# Mutating a minibinder against a DUF4919 domain-containing protein

The target was a DUF4919 domain-containing protein from Bacteroidota.

Target sequence: MIILEDYPFSIEQVFFTAIAYKEMDELEKSLVFFNKYYMLIETILSSGDGLSPETAMVVLNTSDEYSVINAIGFQAEMQSLTRINGKNYDIIKLFENDYNIEELYFDIDLFFGKWK

Starting binder sequence: KKKFTVEALIELINSILNIIDDFRQFVRNAFPDDDDDDVETITYDIKDSKEKTVKKIKDKIDDFFDKLDDEDKDEAKDQILPIFRIMLRMFGLN

Backbone model:
């Protein structure tokens, strides 16, 4: 048995746990994990709009960047690392989309240098 | 042989996510800051690692099926295939 407090789940683990419960018709448990997933996504989205380095979304790991991108309906094409004014950002280039957003900025200072 | 349960499915999913994390770590380490030898070699190494990652995922799923009771295999396949398709699309492995 995995103890969640000693081994915290990423947003993608929460998401696929919710899907697993749904596929196995455990709908109450599925809803609990979907609600947790949406709350985590909303927290990141509230940290910035990602349209500039100054309004970059703040994340704690690389997988959360992809979870946010997929949650808002985009598909990541390419990731690059950029340093601007001494701070590090991941820039995620997006495939063509209805909003004409070419890329999103993520502030990675909280985990840069200790990457996993 | 094992029974197909939601706990077994979650365990399989987490195993696959670990394989994907290893691939992401490889890609992140393959693009050094500013001292690239050969971009074409790095691009080929990433493509090769992507193909190997997909193979590892498929092998993990096959191993999971081999351990299941035979009467559970058809149901498990129906539940796992939609999840696997979502994973491939989400992680750019398709």
């Amino acid at each position: 048995m995995i103890i969640l407090e000693d081994y915290p789940f990423s947003i993608e683990q929460v998401f696929f746990t919710a899907i697993a419960y749904k596929e196995m018709d455990e709908l109450e448990k599925s809803l609990v994990f979907f609600n947790k997933y949406y709350m985590l996504i909303e927290t990141i989205l509230s940290s910035g709009d990602g349209l500039s380095p100054e309004t970059a979304m703040v994340v704690l790991n690389t997988s959360d960047e992809y979870s946010v991108i997929n949650a808002i309906g985009f598909q990541a094409e390419m990731q690059s690392l950029t340093r601007i004014n001494g701070k590090n950002y991941d820039i995620i280039k997006l495939f063509e989309n209805d909003y004409n957003i070419e890329e999103l900025y993520f502030d990675i200072d909280l985990f840069f240098g200790k990457w996993k | 042989k094992k029974k197909f349960t939601v706990e077994a499915l979650i365990e399989l999913i987490n195993s696959i996510l670990n394989i994907i994390d290893d691939f992401r770590q490889f890609v992140r380490n393959a693009f050094p800051d500013d001292d690239d030898d050969d971009v074409e070699t790095i691009t080929y190494d990433i493509k090769d690692s992507k193909e190997k990652t997909v193979k590892k995922i498929k092998d993990k799923i096959d191993d999971f099926f081999d351990k299941l009771d035979d009467e559970d295999k058809d149901e498990a396949k129906d539940q796992i295939l939609p999840i696997f398709r979502i994973m491939l699309r989400m992680f750019g492995l398709n």

All structures and binding effects here were computed rather than measured, and may be mistaken.

## Helix 1 and its surroundings

For the binder carrying Arg28Ala, predicted association with the target was on par with the starting design. Arg28, on the binder's first helix, had formed a salt bridge with target Asp90, hydrogen-bonded to Thr62 and rested against Phe111. Alanine gave all this up and only grazed target Gln79. A well-connected side chain can apparently contribute little, perhaps because its polar contacts barely repay the cost of displacing water. The starting sequence remained the working design, the baseline for the next mutant.

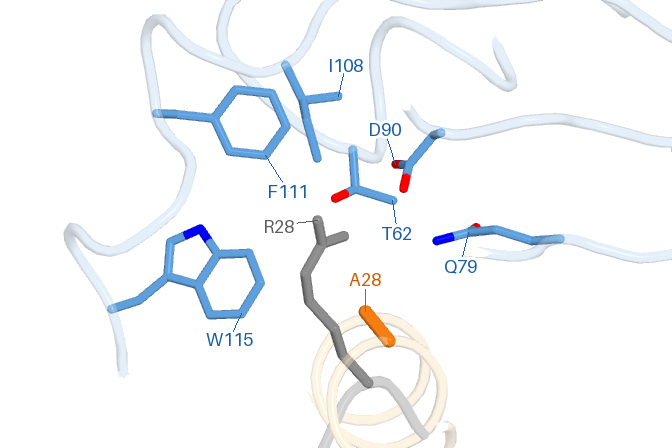
Arg28Ala, with the old side chain in gray, the new one in orange and target residues, including Thr62, Gln79, Asp90 and Phe111, in blue. Dashes in these pictures mark polar contacts in a single prediction; a bond that most other predictions lack is treated as absent in the text.

The mutant Leu17Tyr/Arg24Trp/Gln79Arg/Ile86Asn was predicted to be strongly affinity-reducing and was dropped. On binder helix 1, Leu17 had lain against target Glu12, Gln13 and Phe16, while Arg24 had formed a salt bridge with Glu12 and touched Ser63. On binder helix 3, Gln79 had met target Glu23, and Ile86 had met Phe16. The mutant could not be placed reliably on the target, so its contacts were unknown. Losing a charge pair and disturbing the nonpolar cover over Phe16 were plausible causes, but this mutant could not separate them.

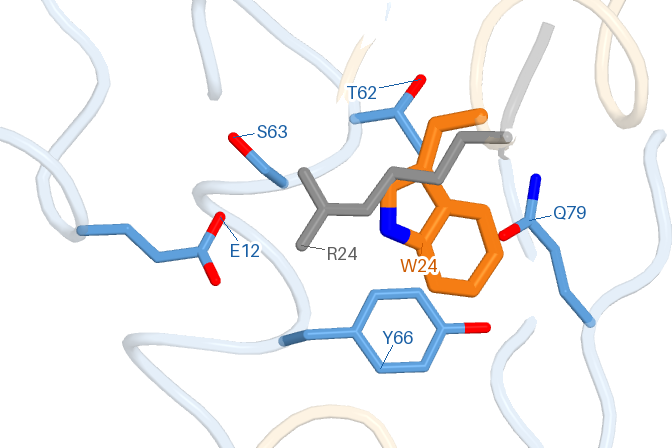
Arg24Trp, shown with target Glu12, Thr62, Ser63, Tyr66 and Gln79.

When introduced into the binder, Arg28Tyr had no appreciable effect on predicted binding and was not kept. The tyrosine leaned on target Gln79, replacing arginine's contacts with Thr62, Asp90 and Phe111. That a large aromatic ring fared like a methyl group suggested a position with room to spare.

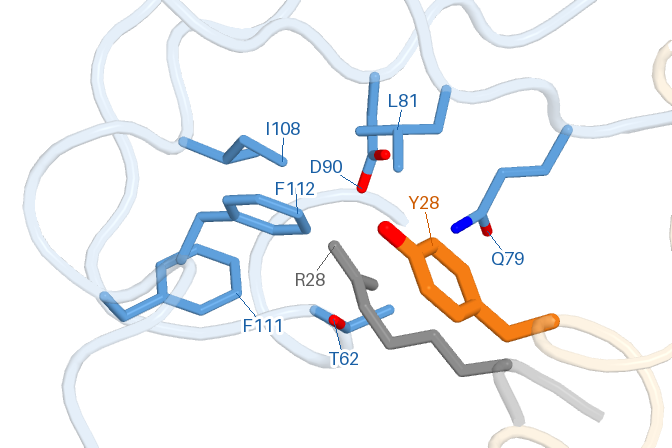
Arg28Tyr among target residues including Thr62, Gln79, Asp90 and Phe111.

With Thr5Leu, modelled association was disfavored relative to the working design, which stayed unchanged. Thr5, in the binder loop before helix 1, had only brushed target Met24. Leucine settled against that methionine, but the neighboring binder Phe4 lost its own contact with it, so the new side chain may simply have displaced a useful one. Farther away, binder Arg24 left target Ser63, binder Arg28 gained a salt bridge with Glu65, and binder Asp21 no longer sat near the like charge of Glu12. These mixed changes did not fully explain the loss.

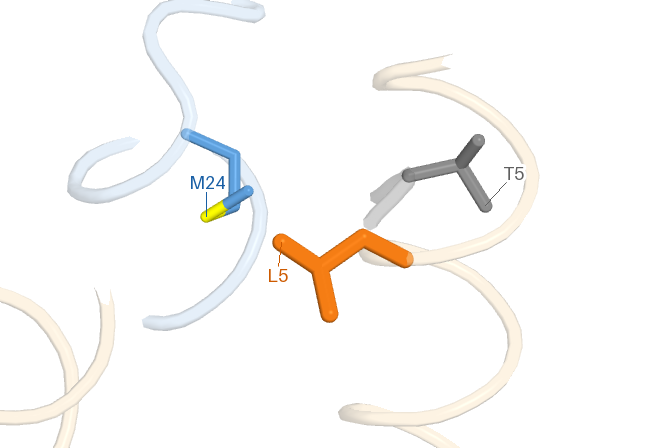
Thr5Leu beside target Met24.

Leu17Met/Arg28Tyr/Met90Gln/Phe91Tyr was computed to be about affinity-neutral. Binder Met17 kept leucine's contacts with target Glu12 and Gln13 but lost Phe16. Binder Tyr28 now hydrogen-bonded to target Thr62, Gln79 and Asp90 and nestled against Leu81, Phe111 and Phe112, while binder Phe31 picked up target Thr82, Arg83 and Phe112.

On binder helix 3, Gln90 lost methionine's contact with target Phe15, kept Phe16 and Asn70, and added a hydrogen bond to Ser67 and a backbone hydrogen bond with Asn70. Binder Tyr91 hydrogen-bonded to target Glu12 but no longer reached Phe16. The gains may have been offset by poorer nonpolar packing around target Phe15 and Phe16, and the mutations were not carried forward.

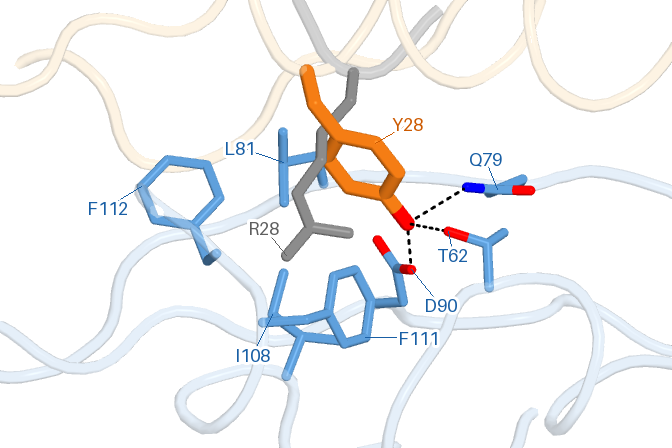
Arg28Tyr, with the old binder laid onto the new pose, near target Thr62, Gln79, Leu81, Asp90, Phe111 and Phe112.

## The nonpolar face of helix 1

Introducing Val6Asn severely impaired predicted binding. Val6, at the start of binder helix 1, had fitted against target Ala20, Tyr21 and Met24, and the mutant had no dependable bound structure. Asparagine is close to valine in size, but its amide needs hydrogen-bond partners, which this largely nonpolar patch probably could not supply. Valine stayed.

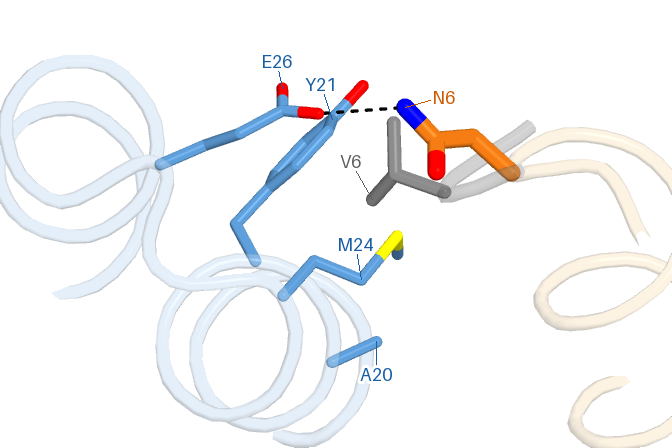
Val6Asn with target Ala20, Tyr21, Met24 and Glu26.

For the binder carrying Leu17Tyr alone, computed association was strongly disfavored. Leucine had sat against Glu12, Gln13 and Phe16 on a target helix, whereas the tyrosine mutant yielded no trustworthy placement. A rigid, bulky ring may not have fitted where flexible methionine had been tolerated alongside other mutations. This mutation, which was discarded, was enough to account for the large loss in the earlier combination containing it, although its companions there might also have done harm.

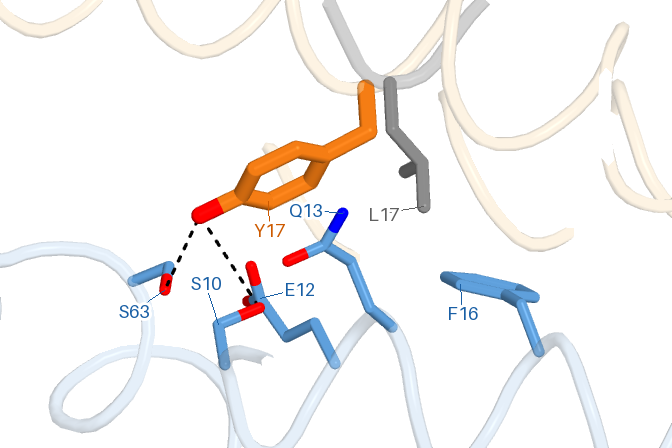
Leu17Tyr near target Ser10, Glu12, Gln13, Phe16 and Ser63.

The predictions classed Val6Ser/Leu17Arg/Arg28Phe/Met90Gln as strongly affinity-reducing, and it was set aside. No reliable complex emerged to show what replaced the old contacts. Binder position 28 had already accepted an aromatic ring, and Met90Gln had appeared in a neutral combination. Suspicion therefore fell on binder positions 6 and 17, where polar or charged groups replaced the hydrocarbon that had covered target Tyr21, Phe16 and their neighbors.

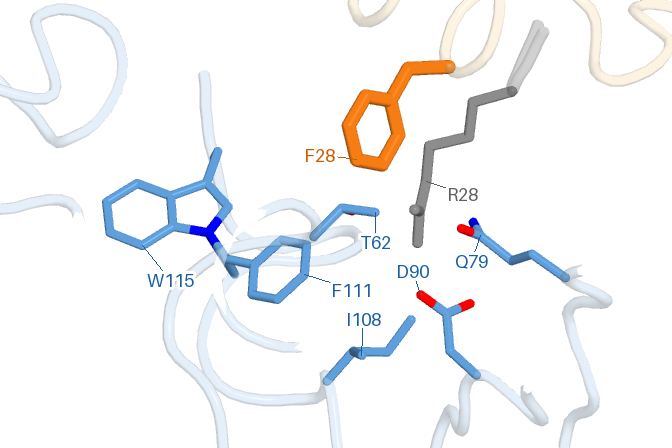
Arg28Phe with target residues including Thr62, Gln79, Asp90 and Phe111.

On its own, Val6Ser greatly weakened modelled binding and was rejected. The binder again lacked a credible position on the target. Serine is smaller and more polar than valine and presumably could not replace its packing against target Ala20, Tyr21 and Met24. Taken with the asparagine result, this pointed to a need for a nonpolar side chain here, and it offered a sufficient explanation for the preceding mutant.

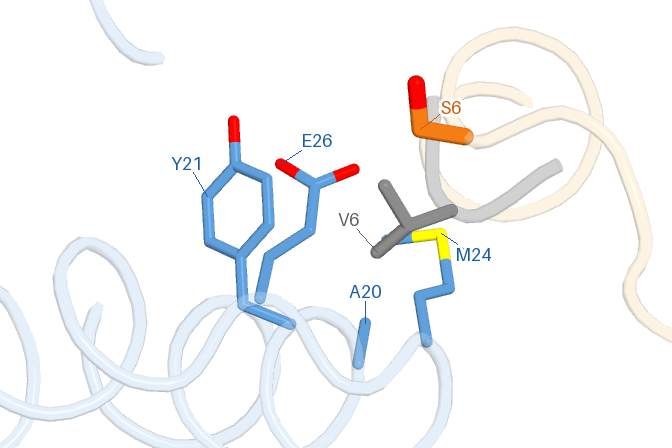
Val6Ser with target Ala20, Tyr21, Met24 and Glu26.

With Ile13Val, predicted association roughly matched that of the working design. Both side chains, in the middle of binder helix 1, touched target Phe16. Valine is one carbon smaller but still branched and nonpolar, which seemed enough to preserve the contact. With nothing gained, isoleucine was retained.

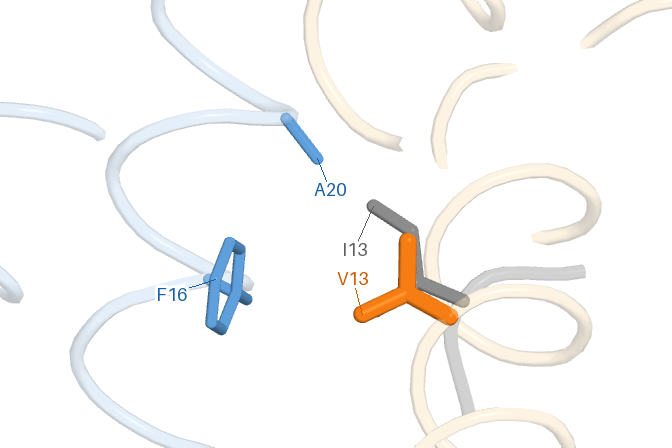
Ile13Val next to target Phe16 and Ala20.

The Leu9Ile mutant came out as affinity-neutral in the predictions and was not adopted. Binder Leu9 had touched target Ala20 and Met24. Isoleucine, which branches closer to the backbone, kept only Met24, while binder Ile83 on helix 3 came into contact with Ala20. One helix may thus have covered surface that the other gave up.

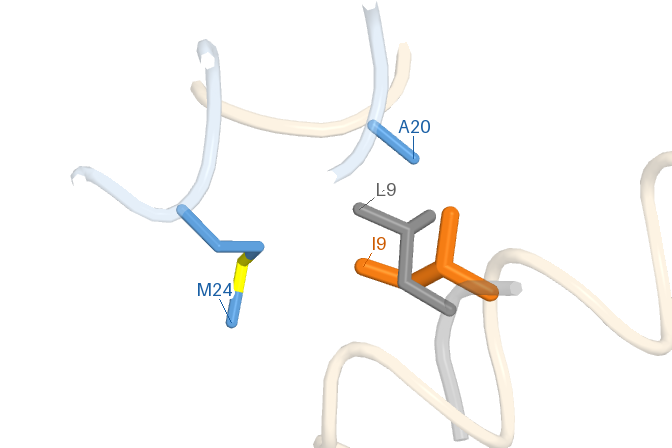
Leu9Ile next to target Ala20 and Met24.

## The edge of the interface near the target's strands

Placing Arg28Thr in the binder left computed binding essentially unchanged. Threonine exchanged arginine's contacts with target Thr62, Asp90 and Phe111 for a hydrogen bond to target Gln79. Small nonpolar, aromatic and small polar replacements had now all been neutral, suggesting that the salt bridge was dispensable. The working design kept Arg28.

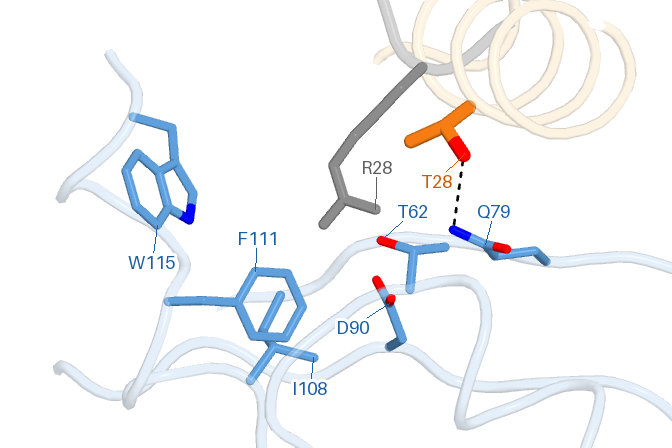
Arg28Thr with target residues including Thr62, Gln79, Asp90 and Phe111.

For the binder carrying Gly92Asn, predicted association was favored over the working design. Gly92, in the binder loop after helix 3, had made no lasting contact with the target. Asparagine formed a hydrogen bond to the backbone of target Ala76, in a loop just before a strand. Loops often leave backbone groups free to pair with an amide, so the new residue may have helped to tether the binder's tail. This mutant became the working design.

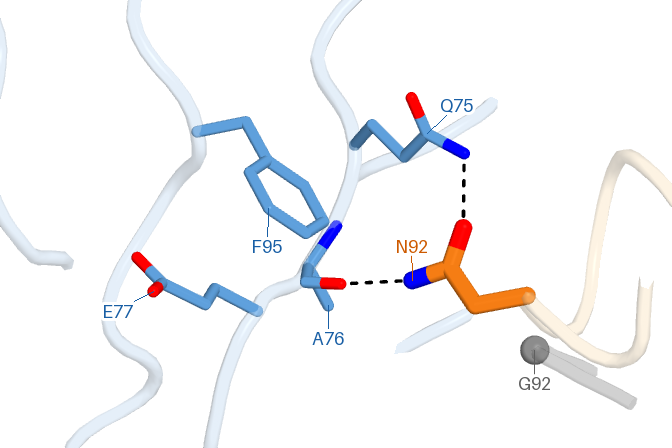
Gly92Asn near target Gln75, Ala76, Glu77 and Phe95.

## Helix 3 and the binder's loops

Met87Phe, made on this new background, was predicted to be affinity-reducing and was dropped. Both methionine and phenylalanine at this helix 3 position lay against target Phe16, so the contacts did not explain the difference. One possibility was that a flexible chain fitted better than a rigid ring among the other binder side chains crowding around Phe16.

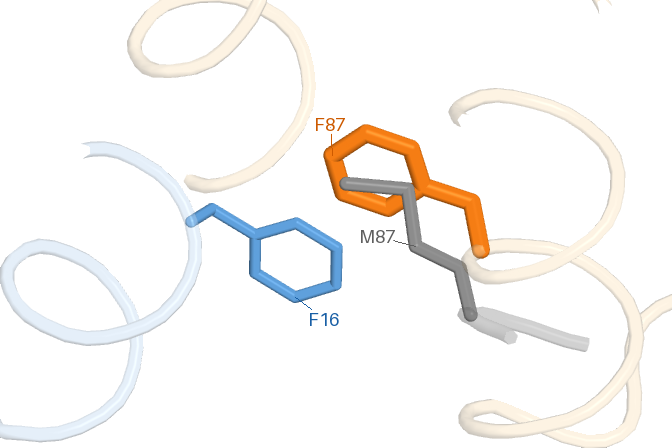
Met87Phe beside target Phe16.

Introduced together, Phe4Leu/Phe31Asp/Pro82Lys/Phe91Asn improved modelled binding. In the binder's loops, Leu4 preserved the contact with target Met24, and Asp31 made no persistent contact where phenylalanine had skimmed target Gln79 and Ser80. On binder helix 3, Pro82 had had no steady partner, whereas Lys82 lay against target Glu23 and formed a salt bridge with it. Binder Asn91 gave up phenylalanine's packing on target Glu12 and Phe16 and only grazed Glu12 and Tyr66. Elsewhere, binder Arg24 gained contact with target Thr62, and binder Arg28 formed a salt bridge with target Glu65.

Pro82Lys offered an attractive explanation, since it added a charge pair and removed a proline, which tends to strain a helix. None of these mutations was tested alone, however, so the credit belonged to the set, and all four joined Gly92Asn in the working design.

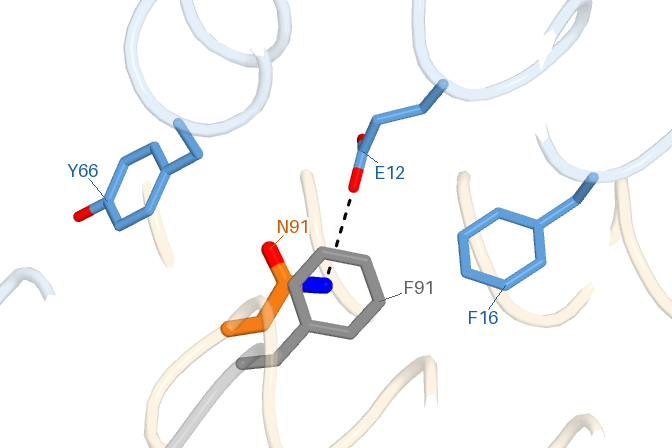
Phe91Asn with target Glu12, Phe16 and Tyr66.

With Gln79Ile added to the binder, computed association was favored over that working design, and the mutation was kept. Binder Gln79, on helix 3, had rested against target Glu23 and hydrogen-bonded to its backbone. Isoleucine retained the packing without the hydrogen bond, and binder Ile83 lost its contact with Glu23. The contacts alone therefore did not account for the gain. Isoleucine may have been easier to bury against the carbon portion of the glutamate than the polar glutamine had been.

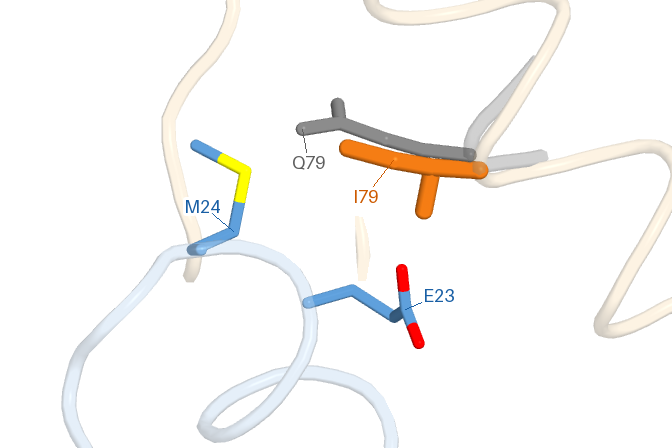
Gln79Ile beside target Glu23 and Met24.

## The whole interface

The best design carried Phe4Leu/Phe31Asp/Gln79Ile/Pro82Lys/Phe91Asn/Gly92Asn. Its predicted binding was far better than that of the starting design, and its interface was modelled with confidence.

Final binder sequence: KKKLTVEALIELINSILNIIDDFRQFVRNADPDDDDDDVETITYDIKDSKEKTVKKIKDKIDDFFDKLDDEDKDEAKDIILKIFRIMLRMNNLN

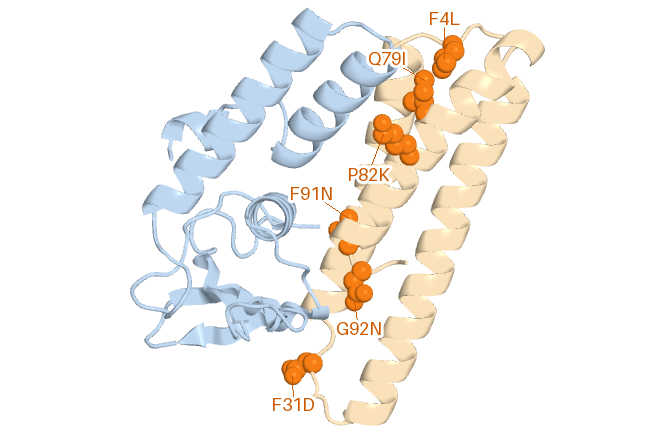
The final complex, with the target in pale blue, the binder in pale orange and the side chains that differ from the start as orange spheres.

Against this target, the predictions favored a nonpolar binder face over the helical surface running from Phe16 to Met24. Binder Leu4, Val6, Leu9 and Ile10 covered the patch around target Ala20, Tyr21 and Met24, while binder Ile13, Leu17, Ile83, Ile86, Met87 and Met90 surrounded target Phe16. The clearest preferences were for a nonpolar side chain such as valine at binder position 6, and for leucine at 17 and methionine at 87 over the aromatic rings tried there. Positions 9 and 13 tolerated conservative aliphatic swaps.

Around that core, the favored binder placed nonpolar Ile79 and positively charged Lys82 against target Glu23, although the lysine was only tested in combination. It also had asparagine in place of glycine at position 92, which in the final model lay against target Phe95, leaving the importance of the earlier Ala76 hydrogen bond uncertain. Binder Arg24 kept its salt bridge with target Glu12 but was never mutated alone, and position 28 accepted quite different side chains. The binder changes that the predictions argued against were polar residues at position 6, tyrosine at 17, phenylalanine at 87 and leucine at 5.